Tuning an antibody Fv against a Sphingobacterium cytochrome c

Our target was cytochrome c from Sphingobacterium, with this sequence: MQYATNGQKIYVKHCQNCHGANGEGLGKLYPPLTDANFLNENRSKLACIVKNGMSGEIKVNNTLFNQQMPGVPELSSVDIAYVLTYVTTYFGDSKTHFKKEEIEDFLKNCK

The starting Fv, numbered sequentially along each chain, was: VH: QVQLVQSGAEVKKPGSSVKVSCKASGGTFRYLPTSWVRQAPGQGLEWMGWILPVHGKTNYAQKFQGRVIITADESSNTAYMELNSLKSEDTAVYYCAKIRYPYSPDDDEDYGGAFPIWGQGTMVTVSS VL: DIVLTQTPLSLPVSLGDQASISCRSSQSYIDYYGENTLHWYLQKPGQSPKLLIYKASNRASGVPDRFSGSGSGTDFTLKISRVEAEDLGVYFCSQTDLDLITTFGAGTKLELK

This is the structural model for those sequences.
């Protein structure tokens, strides 16, 4: 519950303008956050994507996206844990939380 | 509420260009495209293109490729449509329009790329 | 490219009549959620278009329930159960693809007999 409330606030502030209130995305401009397979397959990369952003081609819901996503470098590891828990549980199919320590480990391996 | 206010009517000579402005208020300008649609007198609606302000990315209808330039100024939340090499058949009302999707629980409508928000239109008359 | 064919192009009615307008698309577009991206607008003389129906069957905010949309794939219908004077004007269907390219039908003029 606390993760969902805090994660939603972070989502609204930093993510919703592009990805929509329901994670629905927008055409080929902004990918949806509702592809559970993508979220699960890339779980270890999500923290880096939030912190540092993303560029290059990706495939979400069988559609190619090639738009630069800015990072949110000011988010703490706790904030990233909150927002990723929110996204993966509410838009995806995850039943588990991200932990701060887990996020810290993921962030050590950003490329 | 989101509003789009356009610049005033213009009378132009063939071969010249026109630049119509569209100022947005009450919503996000940066992260959502602004589209341009025109309508010749007594005719249907014709999509011209869009711009996404945050990246400056544009997408133009094939018919207007090479003649239309759509730009955005984030500091004033204003999009512009410039049409060059004007001909009499470019006489039309030019509209800007925006898509909308949910920003909050109270505003959770996803319009699927439809335009719930339109400017008032700008009449451009091309005559000698 | 995409072609939207509206029929009829002119629809004379009496107030209180039921009206039905067809839009046929040369291609179907489906969003990520399996919903059609076919929309309907009303344009009254001297006004900007006003969104009536989005994604085939959803009424936009403030649109009376006498308006309904239906259809899927390439065949779509707008119905008005009881035409009122304020409903007169030109109806356009439109379709939006994943590149956010919008196509409009030629329009159907709803007018008094």
């Amino acid at each position: 519950m606390q993760y969902a409330t805090n994660g939603q606030k972070i989502y609204v502030k930093h993510c919703q303008n592009c990805h929509g209130a329901n994670g629905e995305g927008l055409g080929k401009l902004y990918p949806p956050l509702t592809d559970a397979n993508f979220l699960n397959e890339n779980r270890s990369k999500l923290a880096c994507i939030v912190k540092n952003g993303m560029s290059g081609e990706i495939k979400v819901n069988n559609t190619l996206f090639n738009q630069q996503m800015p990072g949110v470098p000011e988010l703490s590891s706790v904030d990233i844990a909150y927002v990723l828990t929110y996204v993966t549980t509410y838009f995806g199919d995850s039943k588990t939380h991200f932990k701060k320590e887990e996020i810290e480990d993921f962030l050590k391996n950003c490329k | 509420q989101v509003q789009l206010v356009q610049s005033g009517a213009e009378v132009k000579k063939p071969g010249s260009s026109v630049k119509v402005s569209c100022k947005a208020s009450g919503g996000t300008f940066r992260y959502l495209p602004t589209s341009w649609v025109r309508q010749a007198p007594g005719q249907g609606l014709e999509w011209m293109g869009w711009i996404l302000p945050v990246h400056g990315k544009t997408n133009y209808a094939q018919k207007f490729q090479g003649r239309v330039i759509i730009t955005a100024d984030e500091s004033s939340n204003t999009a512009y449509m410039e049409l060059n090499s004007l001909k009499s058949e470019d006489t039309a009302v030019y509209y800007c329009a925006k898509i909308r999707y949910p920003y909050s629980p109270d505003d959770d409508e996803d319009y699927g790329g439809a335009f719930p928000i339109w400017g008032q239109g700008t009449m451009v008359t091309v005559s000698s | 490219d995409i072609v939207l064919t509206q029929t009829p192009l002119s629809l004379p009615v009496s107030l209180g009549d039921q009206a039905s307008i067809s839009c046929r698309s040369s291609q179907s577009y489906i969003d990520y959620y399996g919903e059609n991206t076919l929309h309907w607008y009303l344009q009254k003389p001297g006004q900007s278009p006003k969104l009536l129906i989005y994604k085939a069957s959803n009424r936009a905010s403030g649109v009376p329930d006498r308006f309904s949309g239906s259809g899927s794939g390439t065949d779509f219908t707008l119905k008005i159960s009881r035409v009122e004077a304020e409903d007169l004007g030109v109806y356009f269907c439109s379709q939006t693809d994943l590149d956010l390219i919008t196509t409009f039908g030629a329009g159907t003029k709803l007018e008094l007999k």

The structures and the effect of every sequence change were inferred by computation, and none was measured.

We began in CDR-H1 with VH T28->N, at a threonine that had no steady contact with the target. Owing to this mutation, the predicted complex grew neither stronger nor weaker. The asparagine rested against target N17 and hydrogen-bonded to its backbone, but a bond at the rim may do little more than replace one to water. The starting design remained the running best.

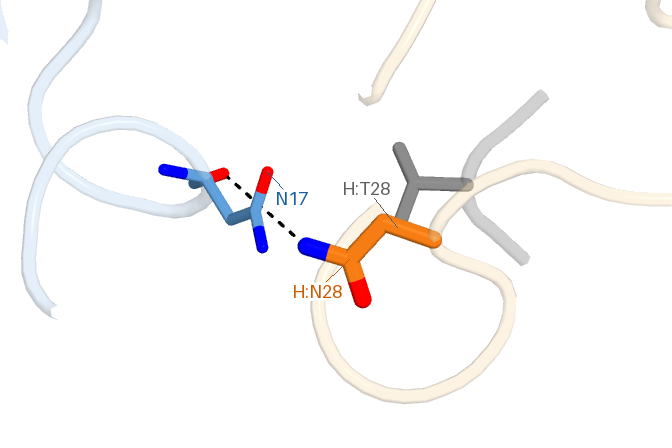
VH T28->N beside target N17, with the old side chain gray, the new one orange and the target blue. The close-ups each come from a single predicted structure, whose polar contacts are dashed; the description keeps to bonds found in a majority of the models.

Round two was VH Y101->V in CDR-H3. The tyrosine had packed against target C18 and G20 and hydrogen-bonded to the C18 backbone. This variant's predicted binding paralleled the running best. The short valine made no lasting contact, which suggested that the tyrosine had been contributing little. The mutation was not kept.

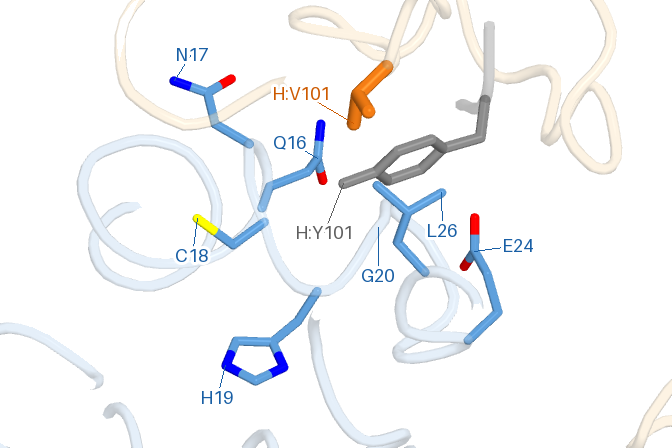
VH Y101->V with target residues including C18, H19, G20 and E24.

Next came VH L52->G, at a CDR-H2 leucine lying against target L29 and Y30. Where this mutation was made, predicted affinity was preserved. Glycine lost both contacts, and VL D99 stopped packing against target K28, but VH T28, R30 and L32 all picked up contacts with target N17. Those gains may have offset the losses. The leucine stayed.

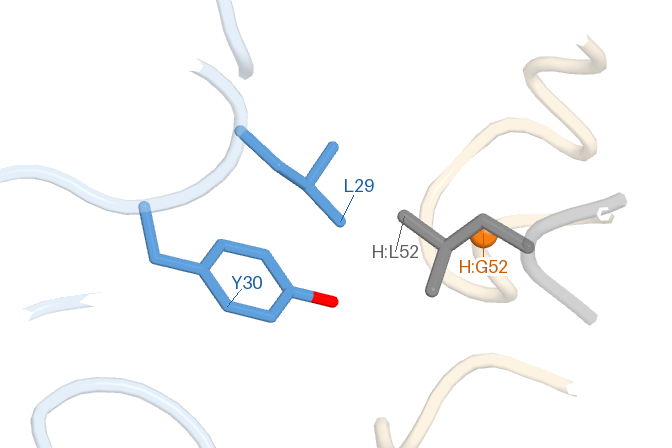
VH L52->G with target L29 and Y30.

Round four moved to CDR-L1 with VL Y33->F, where the tyrosine sat against target E24 and T34. Assuming the binder acquired this mutation, the complex was expected to be about as stable as before. Phenylalanine touched the same two residues, so the hydroxyl appeared dispensable. The running best was unchanged.

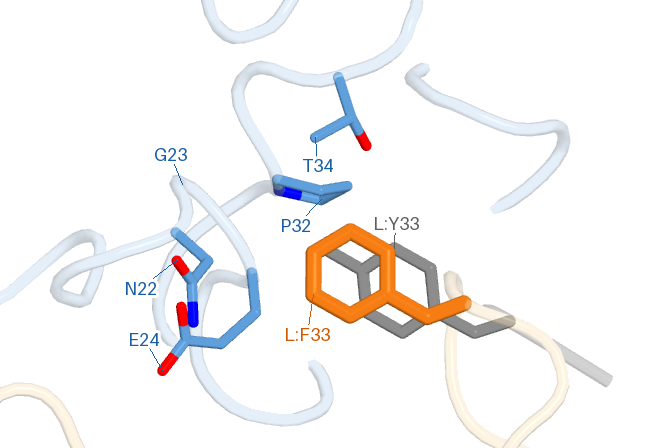
VL Y33->F with target residues including E24 and T34.

Round five paired VL Y32->H/D99->Y. VL Y32 had hydrogen-bonded to the backbone of target G27 and packed against target P32, N61 and F65, while VL D99, in CDR-L3, formed a salt bridge with target K28. The pair's predicted fit to the target was worse than that of the running best.

Histidine kept the backbone bond but packed against target T63 instead. The new tyrosine touched and hydrogen-bonded to target K28, yet had no negative charge to offer it. The lost salt bridge was a plausible cause, though this round could not separate the two mutations. Both were dropped.

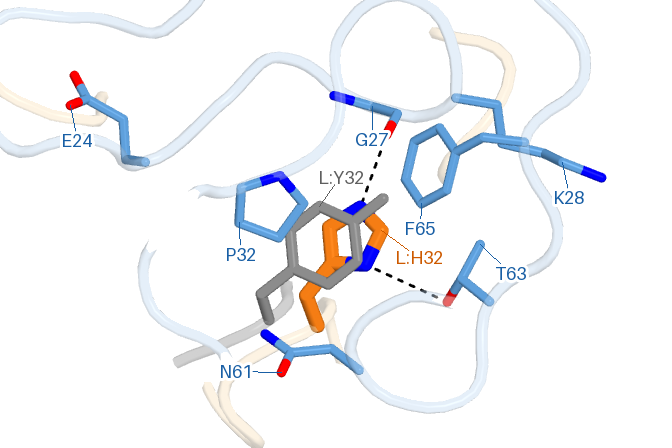
VL Y32->H with target residues including G27, P32, N61, T63 and F65.

Then came VL D99->H alone, again replacing the aspartate paired with target K28. Owing to this mutation, the predicted complex weakened sharply. The binder could no longer be placed on the target with confidence, so there were no new contacts to interpret. Histidine cannot supply a carboxylate's charge, and the likeliest reading was that the salt bridge helped anchor the binder. The aspartate stayed.

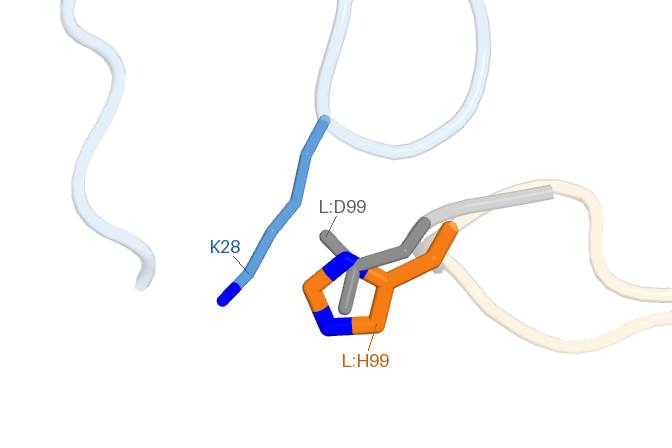
VL D99->H with target K28.

Round seven was VH H55->Y in CDR-H2, where the histidine had packed against and hydrogen-bonded to target Q67. This variant's predicted binding outperformed the running best. Tyrosine still lay against target Q67, but now bonded to the backbone of target Q68, and VH K57 gained contact with target L29. The longer side chain probably suited this loop because it could cover one residue while reaching the next. This became the running best.

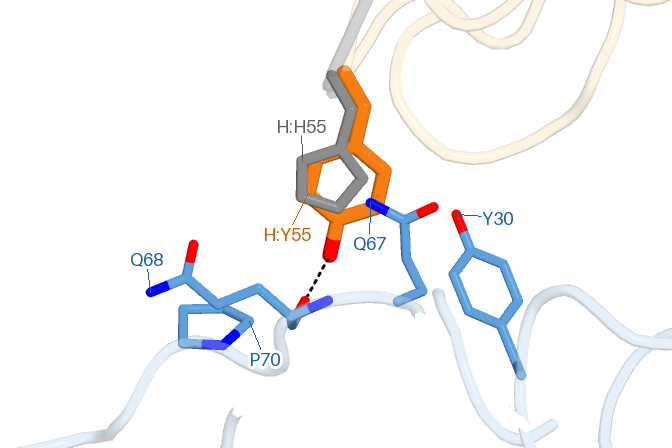
VH H55->Y with target Y30, Q67, Q68 and P70.

On that design came VL Y33->D/L100->G. VL Y33 had rested against target E24, and VL L100, in CDR-L3, against target L26 and L29. Where these mutations were made, predicted affinity slipped. The aspartate only grazed target N61, and the glycine held no steady contact. Uncovering two target leucines could have been costly, as could bringing an acid near target E24, but the two effects could not be told apart. Neither mutation was kept.

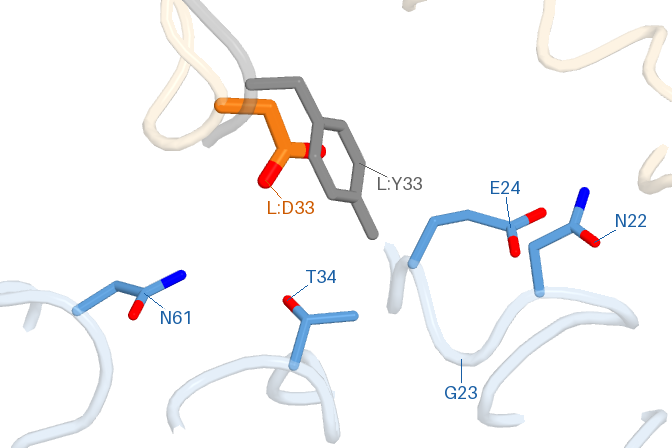
VL Y33->D with target residues including E24, T34 and N61.

Round nine combined VH Y101->R/VL Y32->H. In the running best, VH Y101 hydrogen-bonded to the backbones of target C18, G25 and L26 and packed against target C18, G20 and L26. VL Y32 bonded to the target G27 backbone and touched target P32, N61 and F65. Assuming the binder acquired both mutations, the complex was expected to be more stable.

Arginine hydrogen-bonded to the backbones of target C18, H19 and G25 and formed a salt bridge with target E24. A close approach between VH D110 and that glutamate, two negative charges, also disappeared. Histidine kept the bond to target G27 and packed against target P32, T63 and F65. Arginine's charge and many donors seemed well suited to a site lined with carbonyls and an acid, but the gain belonged to the pair, and both were carried forward.

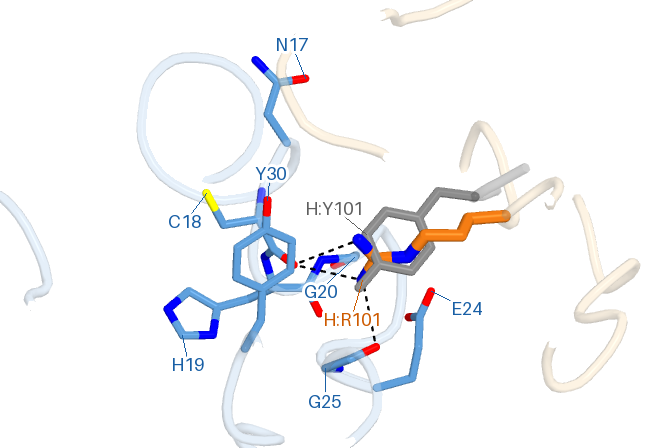
VH Y101->R with target residues including C18, H19, E24 and G25.

Round ten was VH Y31->F in CDR-H1. The tyrosine had packed against target N17 and C18, with a bond from its own backbone to target Y30. The variant's predicted fit was about equal to that of the running best. Phenylalanine reproduced all of these contacts, presumably because they needed only the ring and the main chain. The tyrosine was retained.

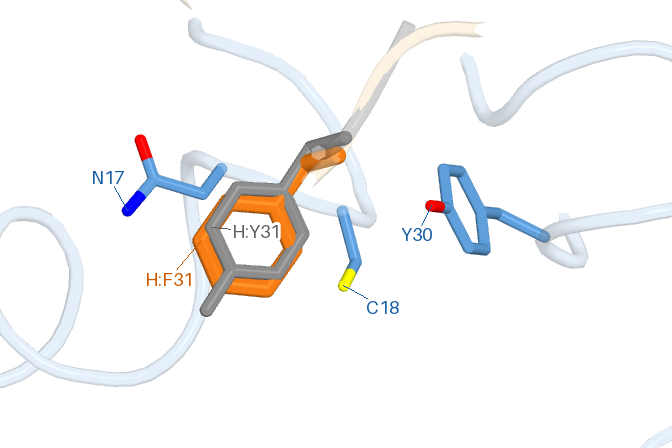
VH Y31->F with target N17, C18 and Y30.

Next was VH L52->Y, at the leucine lying against target L29 and Y30. Owing to this mutation, the predicted complex weakened greatly. Tyrosine kept both contacts, reached target Q67 and hydrogen-bonded to target Y30. Elsewhere, however, VL L100 lost target L29, and VH D110 again came close to target E24. Since glycine had been tolerated here, the bulky ring may have pushed the binder out of its seating, at a cost its extra contacts could not repay. It was dropped.

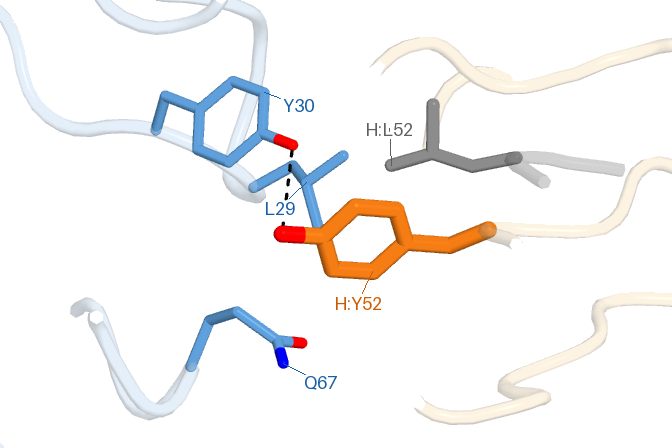
VH L52->Y with target L29, Y30 and Q67.

Round twelve was VL H32->N. The histidine had bonded to the target G27 backbone and packed against target P32, T63 and F65. This variant's predicted binding ran level with the running best. Asparagine gave up the packing, but kept the backbone bond and added a hydrogen bond to target T63. Tyrosine, histidine and asparagine had all bonded to target G27, hinting that this mattered more than having a ring. Histidine stayed.

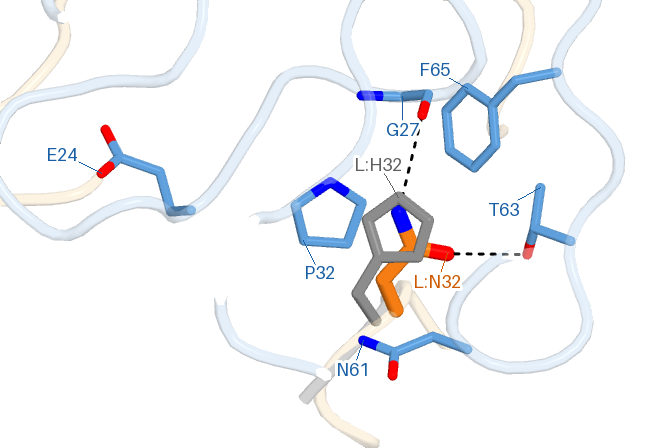
VL H32->N with target residues including G27, P32, T63 and F65.

Then came VH Y55->G/VL D99->Y. VH Y55 had packed against target Y30 and Q67 and bonded to the target Q68 backbone, while VL D99 held its salt bridge to target K28. Where both mutations were made, predicted affinity fell steeply.

Glycine made no steady contact, and the new tyrosine again offered target K28 only packing and a hydrogen bond. VH L52 also lost target Y30, and VL Y33 lost a bond to target T34. Earlier single mutations had pointed to both positions as important, so both losses probably counted, in unknown shares. The pair was discarded.

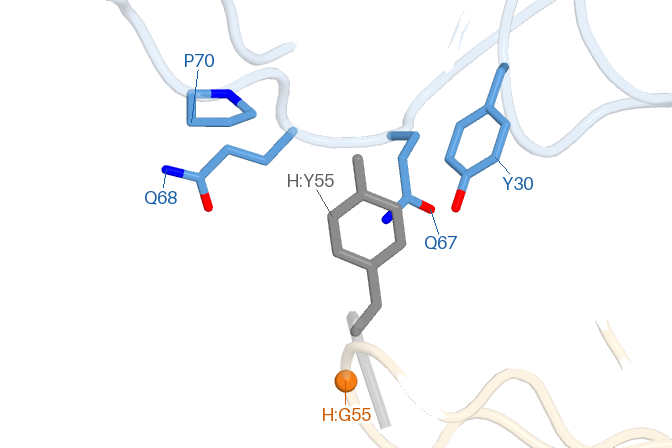
VH Y55->G with target Y30, Q67, Q68 and P70.

Round fourteen was VH G113->Y, at a CDR-H3 glycine with no steady hold on the target. Assuming the binder acquired this mutation, the modelled complex would be more stable. Tyrosine packed against target L26 and G27 and hydrogen-bonded to the G27 backbone. It apparently filled unused space, and a target glycine, having no side chain, leaves its backbone easy to approach. This became the running best.

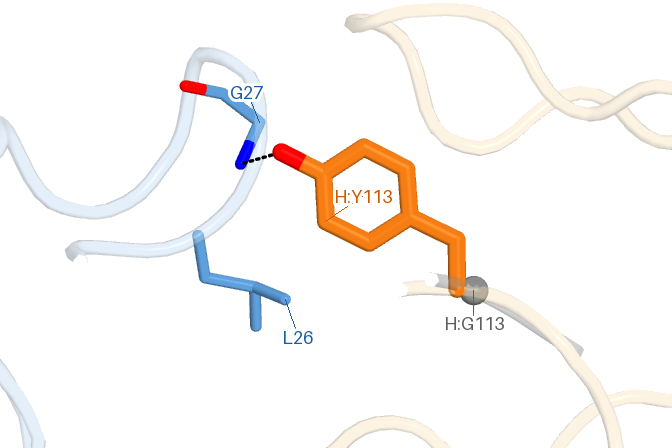
VH G113->Y with target L26 and G27.

Round fifteen joined VH T28->N/Y103->E. The threonine still had no steady contact, and VH Y103, in CDR-H3, bonded to target Q16 through its own backbone. The pair's predicted fit was much the same as that of the running best. Asparagine again reached the target N17 backbone, and glutamate preserved the bond to target Q16, probably because a main-chain bond asks little of the side chain. Neither was carried forward.

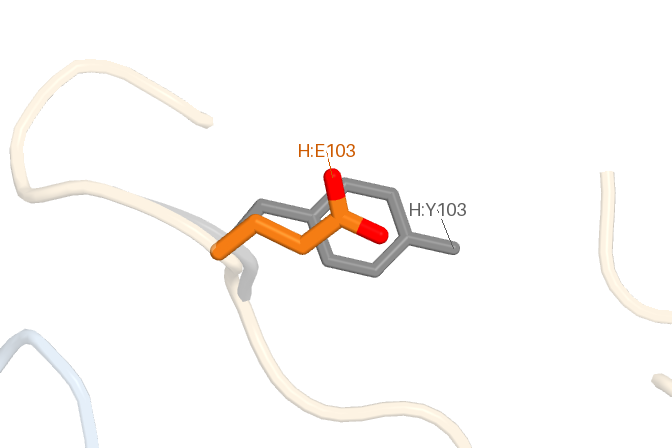
VH Y103->E, with no target residue close enough to be drawn.

Round sixteen was VL Y33->N, where the tyrosine packed against target E24 and T34 and bonded to the E24 backbone. Owing to this mutation, the predicted complex was neither firmer nor looser. Asparagine merely brushed target E24, so even the ring's contacts seemed to count for little. The running best stood.

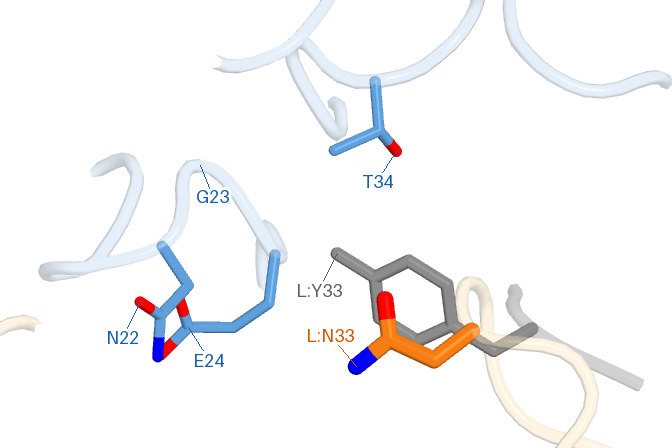
VL Y33->N with target residues including E24 and T34.

The overall best thus came from round fourteen, carrying VH H55->Y/Y101->R/G113->Y and VL Y32->H. Its interface was confidently modelled, and it was predicted to bind far better than the starting design.

Its sequence was: VH: QVQLVQSGAEVKKPGSSVKVSCKASGGTFRYLPTSWVRQAPGQGLEWMGWILPVYGKTNYAQKFQGRVIITADESSNTAYMELNSLKSEDTAVYYCAKIRRPYSPDDDEDYGYAFPIWGQGTMVTVSS VL: DIVLTQTPLSLPVSLGDQASISCRSSQSYIDHYGENTLHWYLQKPGQSPKLLIYKASNRASGVPDRFSGSGSGTDFTLKISRVEAEDLGVYFCSQTDLDLITTFGAGTKLELK

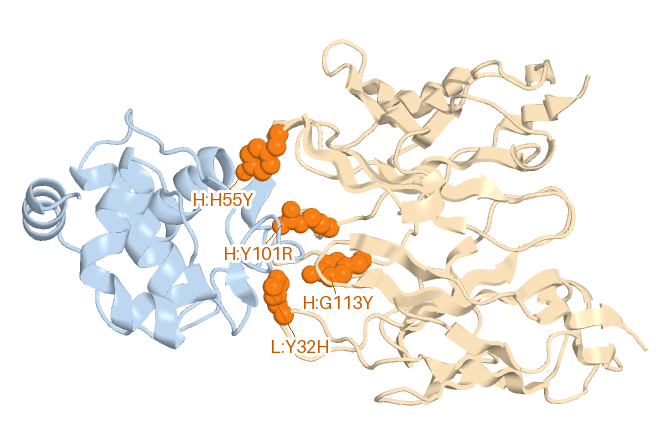
The whole final complex, with the target pale blue, the binder pale orange and the side chains that differ from the start as orange spheres.

So what did this target want? The predictions favored a binder gripping the target loop from E24 to Y30, with a charged partner for each of its two charges. That meant aspartate at VL 99 for target K28 and, on the evidence of a paired mutation, arginine at VH 101 for target E24 and the nearby backbone. Target L26 and L29 were covered by hydrophobic side chains, namely VH W50, L52 and I99 and VL L100, while VL L98 paired backbone to backbone with target K28.

The predictions also favored tyrosines that both packed and reached target backbone, at VH 55 for target Q67 and Q68, and at VH 113 for target L26 and G27. VL 32 appeared to suit a side chain able to hydrogen-bond to target G27, and VH 31 accepted either ring tried. VH 28, VH 103 and VL 33 looked tolerant, with little to gain. The things to avoid were losing the acid at VL 99, putting a bulky ring at VH 52 and, less certainly, stripping VH 55 or VL 100 down to glycine.